Nanobody designs against a DUF6894 protein

The target is a DUF6894 domain-containing protein from Bradyrhizobium, or possibly one domain of it: MPRYFFNIHSAEPSTDDTGEDLPDDEAAWHDATVFAAEVLKDIDGRFRPGQEWSLEVTDEAGKLIFCINIRGAPRAERADRQKEEGRFT

The starting nanobody, numbered sequentially along its chain: QVQLQESGGGLVQAGGSLRLSCAASGRTFSILSTGWFRQAPGKEREFVATISFIDGITYYTDSVKGRFTISRDNAKNTVYLQMNSLKPDDTAVYYCAARVRADGSVETPGAYDYWGQGTQVTVSS

Folding the sequences together gives this model.
């Protein structure tokens, strides 16, 4: 089984030196998304607009496979996105 | 799918110090918090200390504040409990526990999904 490493970049960063053996990239993506959901629940309002949290998943060779990035966007960026979405619909 | 192993327990004189270790293996990236609980004979398991892996915030039960320090070495997947100024009342089996779901209070045993086997701490008069 391939081994995947789950590294966190945030106010409390964490490097995964152990890794987890998983069947494939899809299994690693599933585990990453489940964990990200628990992190968001646990923050309990401590994650504020303008802050970022990310989870980087690498293989044993250190190659980046995928990343989950969570960022609280400033209100101005939300307004720009709404204008673009209106154009799309 | 998290395994925890405590170490560092033993017999110590009152006023002495011990450092407990909790080594985690398996799906260690999924841990939100690691806590220490203790249980004396005939008593319920009681909260001692916890550390959040998300923001590093620590909590302590009142009876250990200023004497115990919880810390983390995420490079080694290990959490420590430094116990100073030990008292006979600190005598118990100490358990580390890992919380992987953001449910319940970090001070309650039910919030923790994985537990170690425990290490005995005995403080003599």
């Amino acid at each position: 089984m391939p081994r995947y490493f789950f590294n966190i970049h945030s106010a409390e960063p964490s490097t995964d030196d152990t890794g987890e053996d998983l069947p494939d990239d899809e299994a690693a993506w599933h585990d990453a998304t489940v964990f990200a959901a628990e992190v968001l629940k646990d923050i309990d309002g401590r994650f504020r607009p303008g802050q970022e949290w990310s989870l980087e998943v690498t293989d044993e060779a250190g190659k980046l496979i995928f990343c989950i990035n969570i960022r609280g966007a400033p209100r101005a960026e939300r307004a720009d996105r709404q204008k673009e979405e209106g154009r799309f619909t | 799918q998290v395994q925890l192993q405590e170490s560092g327990g033993g017999l110590v004189q009152a006023g002495g110090s011990l450092r407990l270790s909790c080594a985690a293996s398996g799906r260690t990236f999924s841990i939100l918090s690691t806590g220490w609980f203790r249980q004396a004979p005939g008593k319920e398991r009681e909260f001692v200390a916890t550390i959040s892996f998300i923001d590093g915030i620590t909590y302590y039960t009142d009876s250990v504040k200023g004497r115990f320090t919880i810390s983390r070495d995420n490079a080694k997947n290990t959490v420590y409990l430094q116990m100073n100024s030990l008292k006979p009342d600190d005598t118990a089996v100490y358990y580390c526990a890992a919380r992987v779901r953001a449910d319940g209070s970090v001070e309650t045993p039910g919030a923790y999904d994985y537990w170690g086997q425990g290490t005995q701490v005995t403080v003599s008069s």

All structures here are predicted, and each effect on binding is a computational judgment of the modelled interface, not a measurement.

1. Q: What do Thr28→His in the binder's CDR1 and Arg99→Tyr in CDR3 do? A: The design ranks far worse, with no reliable pose. Thr28 only grazes the target's Asp16 and Thr18, whereas Arg99 forms a salt bridge with target Asp42. Losing that charge pair is a plausible cause, but neither replacement is tested alone.

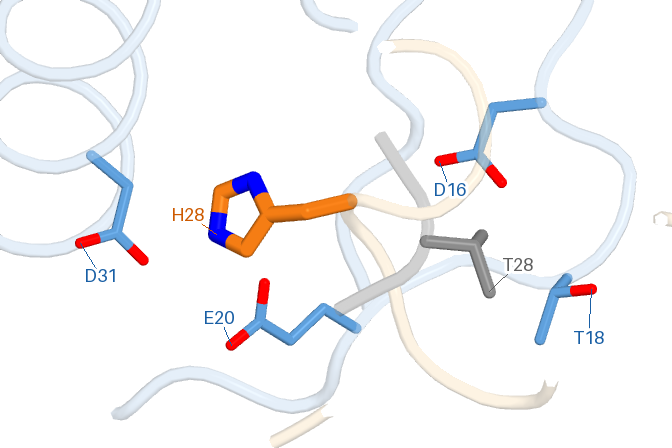
Thr28→His overlaid on the parent's pose near Asp16, Thr18, Glu20 and Asp31, with the old side chain gray, the new one orange and target residues blue. In every panel, a dashed line is a polar contact in that particular model; a bond that most other predictions lack is treated as absent in the text.

2. Q: How do Gly26→Leu in CDR1 and Val100→Lys in CDR3 fare? A: Predicted affinity holds level, and the parent sequence stays. Leu26 loses glycine's faint touch on target Gly19, and Lys100, like valine, only brushes target Glu38. Binder Ser30 gains packing on target Phe35, while binder Arg27 loses its packing on Glu20 and its salt bridge to Asp31.

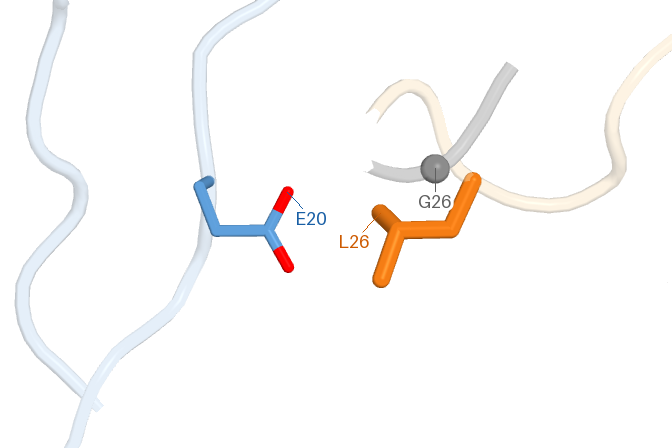
Gly26→Leu beside target Glu20.

3. Q: What follows from Ser30→Phe in CDR1 with Ile57→Tyr in CDR2? A: The modelled interface improves, and this becomes the parent sequence. Ser30 hardly reaches the target's helical Phe35, but Phe30 packs against both it and Asp31. Tyr57 lies against the target's loop residue Arg46, which isoleucine only skims. Aromatic rings suit both a phenylalanine and arginine's flat charged group, so either could contribute.

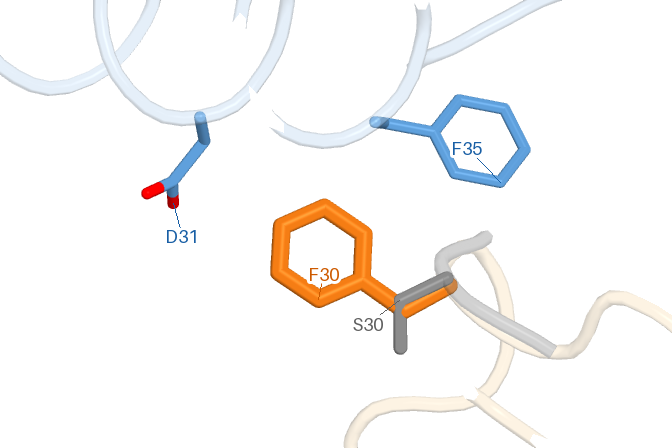
Ser30→Phe with target Asp31 and Phe35.

4. Q: What is the effect of Tyr57→Val alone? A: The design ranks about the same, so Tyr57 stays. Valine scarcely reaches target Arg46, while binder Phe30 adds packing on the target's strand residue Phe6. The tyrosine seems dispensable, which suggests that Phe30 supplied more of the preceding gain.

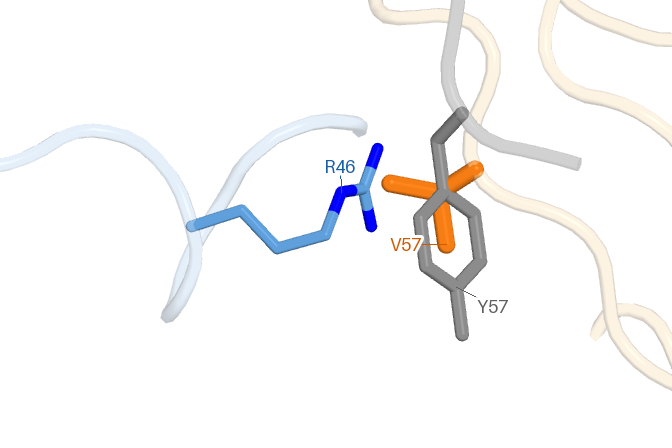
Tyr57→Val near target Arg46.

5. Q: What about Leu32→Tyr in CDR1 with Val100→Lys? A: This is a far poorer predicted binder, lacking a dependable pose. Leu32 nestles against the target's helical Phe35, Glu38, Val39 and Asp42, where tyrosine may be too bulky. Val100 only brushes Glu38, and lysine there was tolerated in design 2, so suspicion falls on Tyr32.

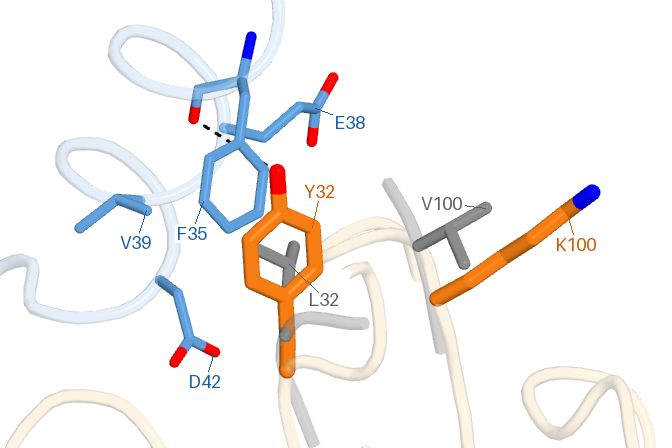
Leu32→Tyr and Val100→Lys with target Phe35, Glu38, Val39 and Asp42.

6. Q: How does CDR2 respond to Asp55→Leu and Tyr57→Gly? A: Predicted affinity falls. Leu55 packs on target Arg46 but cannot keep aspartate's salt bridge, and Gly57 gives up tyrosine's contact with the same arginine. Binder Phe30 gains packing on target Phe6. Removing the charge partner and the ring together probably leaves Arg46 poorly accommodated.

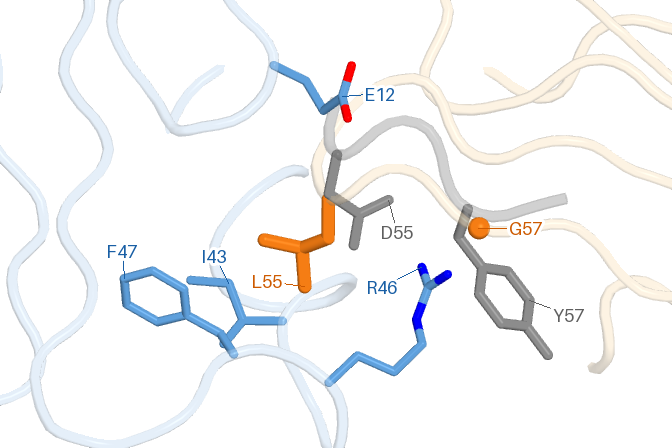
Asp55→Leu and Tyr57→Gly among target Glu12, Ile43, Arg46 and Phe47.

7. Q: What happens with Phe29→Leu and Leu32→Arg in CDR1? A: The modelled interface deteriorates sharply, and no pose is trustworthy. In the parent, Phe29 rests on target Phe6 and Leu32 on the helix. Arginine could pair with nearby acids, but its long, charged side chain may fit badly beside target Phe35 and Val39. The share due to Leu29 is unknown.

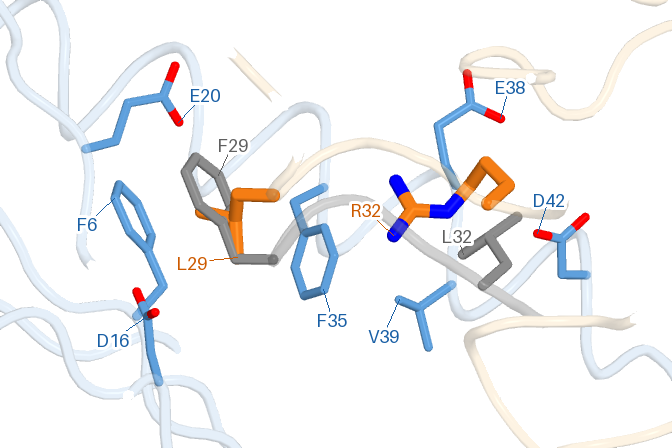
Leu32→Arg and Phe29→Leu with target residues including Phe6, Phe35, Glu38, Val39 and Asp42.

8. Q: What does Arg27→Thr do in CDR1? A: Predicted affinity is essentially unchanged, and the parent is kept. Arg27 packs on target Glu20 and forms salt bridges with it and Asp31, whereas threonine has no lasting contact. Framework Asn74 gains a hydrogen bond to the backbone of target Pro13. The salt bridges appear to add little, perhaps because water competes for them.

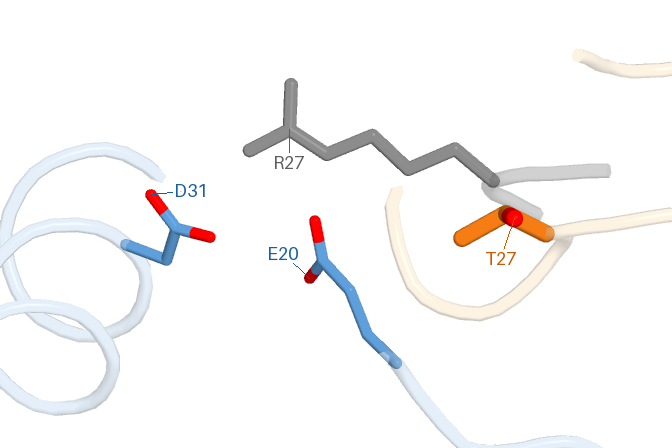
Arg27→Thr near target Glu20 and Asp31.

9. Q: And Thr28→Val, next door? A: The ranking holds steady, so Thr28 remains. Threonine has no consistent target contact in this parent, and the similarly sized valine just grazes target Thr18, while binder Phe30 picks up Phe6. The hydroxyl at this peripheral position seems unimportant.

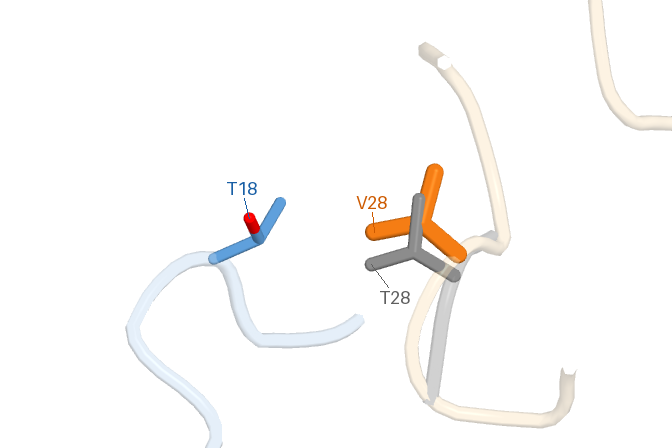
Thr28→Val beside target Thr18.

10. Q: How does Leu32→Tyr fare alongside Tyr57→Arg? A: It ranks far worse, without a credible pose. The design gives up leucine's fit against the target helix and tyrosine's packing on target Arg46. Arg57 might repel that arginine, but Tyr32 is the feature shared with design 5.

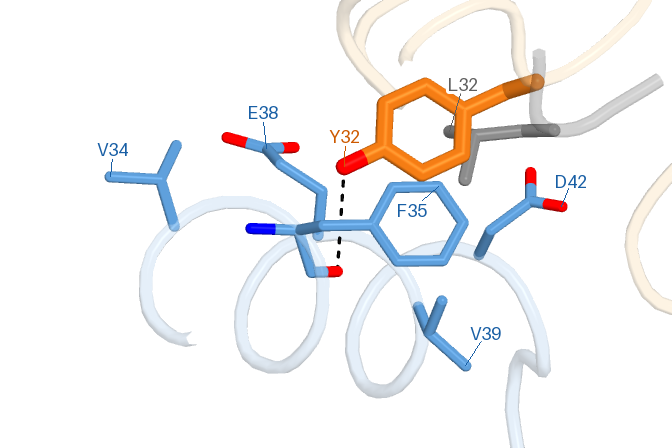
Leu32→Tyr with target Val34, Phe35, Glu38, Val39 and Asp42.

11. Q: What if Leu32→Tyr is paired with Ala102→Met in CDR3? A: Predicted affinity falls steeply, and the pose is again uncertain. Ala102 sits against target Lys41 and Asp42, its backbone hydrogen bonded to Glu38, so methionine could crowd the helix. Still, the same result with each different partner points to Tyr32 as a poor fit.

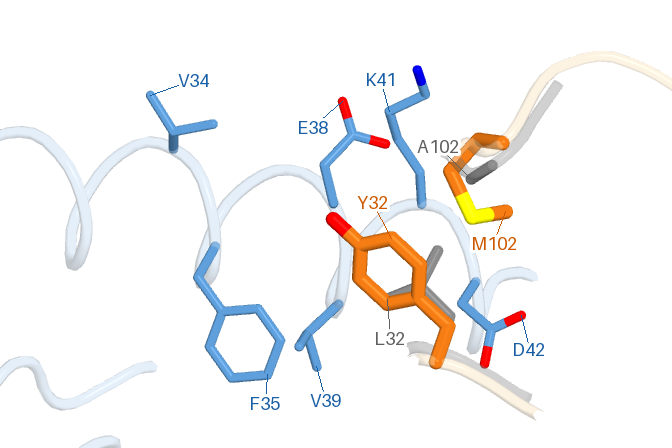
Leu32→Tyr and Ala102→Met with target Val34, Phe35, Glu38, Val39, Lys41 and Asp42.

12. Q: What comes of Ile31→Phe in CDR1 and Asp103→Asn in CDR3? A: The design is a poorer predicted binder. Ile31 lightly touches target Phe35 and Asp103 forms a salt bridge with target Lys41, but neither new residue holds a contact. Asparagine keeps aspartate's shape without its charge, so the lost bridge is a likely cause, though Phe31 may contribute.

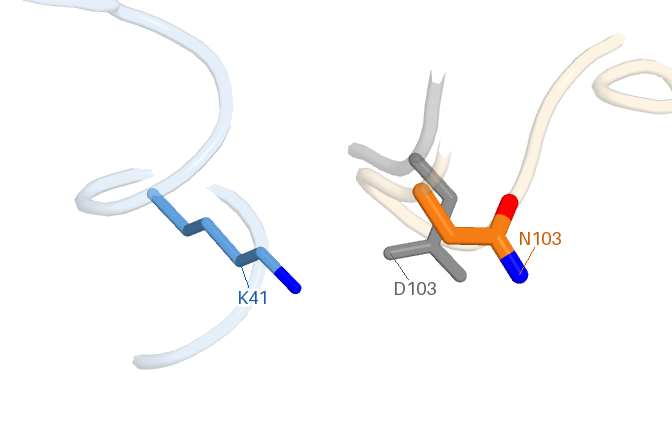
Asp103→Asn near target Lys41.

13. Q: What does Phe29→Gln do in CDR1? A: Predicted affinity rises, giving a new parent sequence. Glutamine keeps the packing on target Phe6 and also reaches Asp16, while binder Phe30 settles onto Phe6 too. A flexible, polar side chain probably suits this border between an aromatic residue and a polar loop better than a ring does.

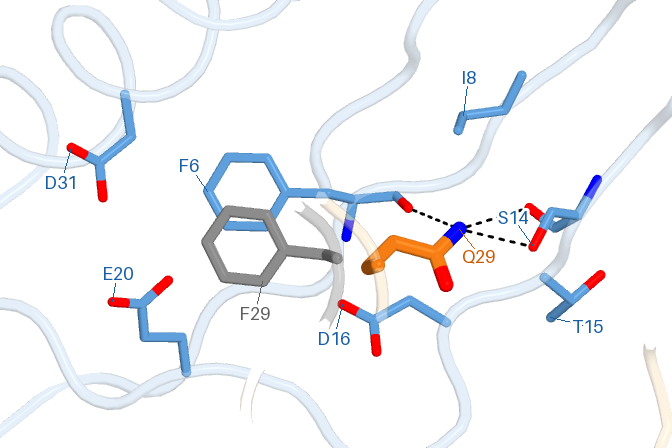
Phe29→Gln among target Phe6, Ile8, Ser14, Thr15, Asp16, Glu20 and Asp31.

14. Q: How do Asp55→Leu and Tyr57→Asp fare in CDR2? A: The design ranks level with the parent, which is retained. Leu55 trades the salt bridge for packing on target Ile43, Arg46 and Phe47, while Asp57 replaces tyrosine's packing with its own bridge to Arg46. Comparison with design 6 suggests that the acid can move between these positions, although the parents differ.

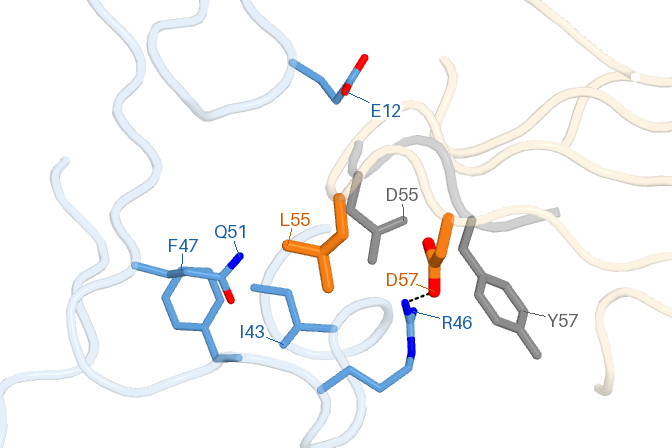
Asp55→Leu and Tyr57→Asp with target Glu12, Ile43, Arg46, Phe47 and Gln51.

15. Q: What results from Arg27→Tyr and Thr34→Ile in CDR1? A: The design ranks better, and both replacements are carried forward. In place of arginine's salt bridges to target Glu20 and Asp31, Tyr27 lies along the loop at Asp16, Thr18, Gly19 and Glu20 and hydrogen bonds to Asp16. Binder position 34 has no persistent target contact before or after. The broad, polar-tipped ring is the likelier source, but an indirect effect of Ile34 remains possible.

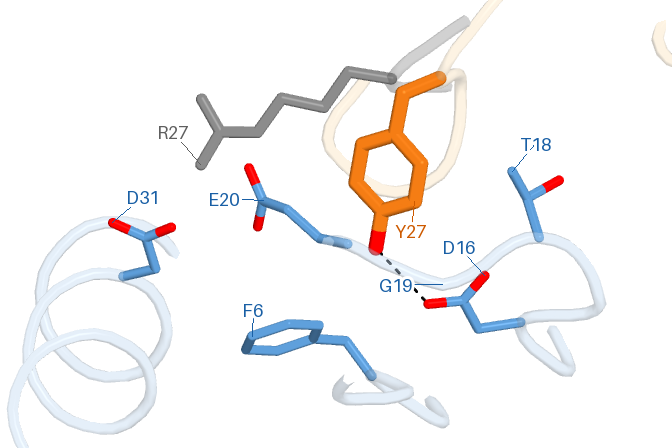
Arg27→Tyr with target Phe6, Asp16, Thr18, Gly19, Glu20 and Asp31.

16. Q: What does Ser33→His do in CDR1? A: The modelled interface is neither better nor worse, so Ser33 stays. Histidine hydrogen bonds to target Asp42, where serine has no regular contact, and packing on target Ile43 passes from binder Ile54 to Asp55. The contacts do not explain why the new bond brings no gain.

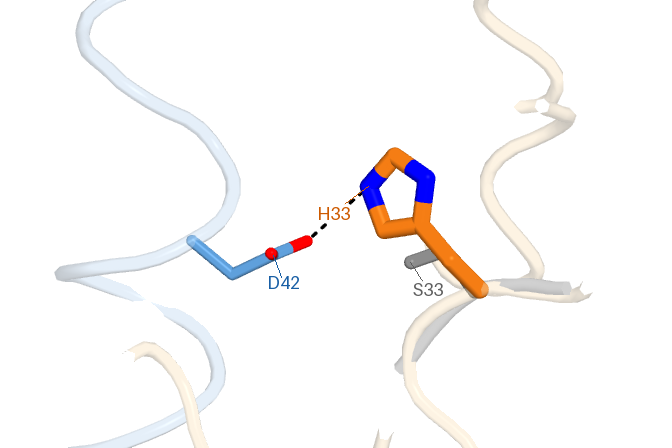
Ser33→His beside target Asp42.

The best is design 15, which carries Arg27→Tyr, Phe29→Gln, Ser30→Phe, Thr34→Ile and Ile57→Tyr. It is a far better predicted binder than the start, with a confidently modelled interface.

Its sequence: QVQLQESGGGLVQAGGSLRLSCAASGYTQFILSIGWFRQAPGKEREFVATISFIDGYTYYTDSVKGRFTISRDNAKNTVYLQMNSLKPDDTAVYYCAARVRADGSVETPGAYDYWGQGTQVTVSS

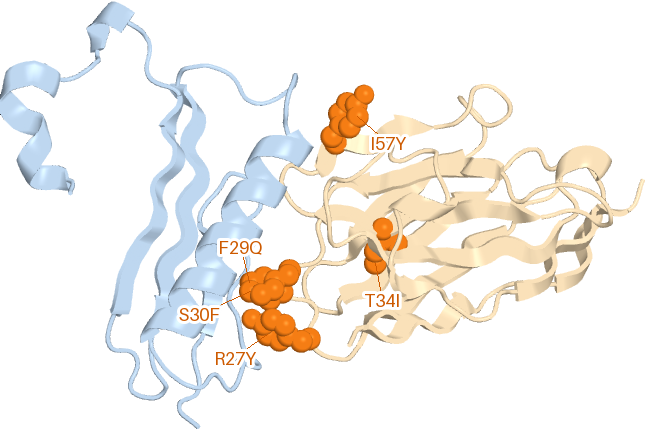
The whole final complex, with the target pale blue, the binder pale orange and side chains that differ from the start as orange spheres.

The predictions favor a hydrophobic center on the binder: Phe30 against target Phe6, Asp31 and Phe35, Leu32 against Glu38, Val39 and Asp42, and Ile54 against Val39 and Ile43. Along the target's polar loop they favor side chains that both pack and hydrogen bond. Tyr27 does this at Asp16, and in the final model Gln29 bonds to Ser14 and the backbone of Phe6.

Around that center, the models support keeping binder Arg99 paired with target Asp42, Asp103 with Lys41, and an acid at position 55 or 57 with Arg46. Small Ala102 lets the binder's backbone hydrogen bond to Glu38 and Lys41. Although the evidence comes from paired replacements, the predictions argue most strongly against tyrosine or arginine at position 32, and also against removing those charge partners.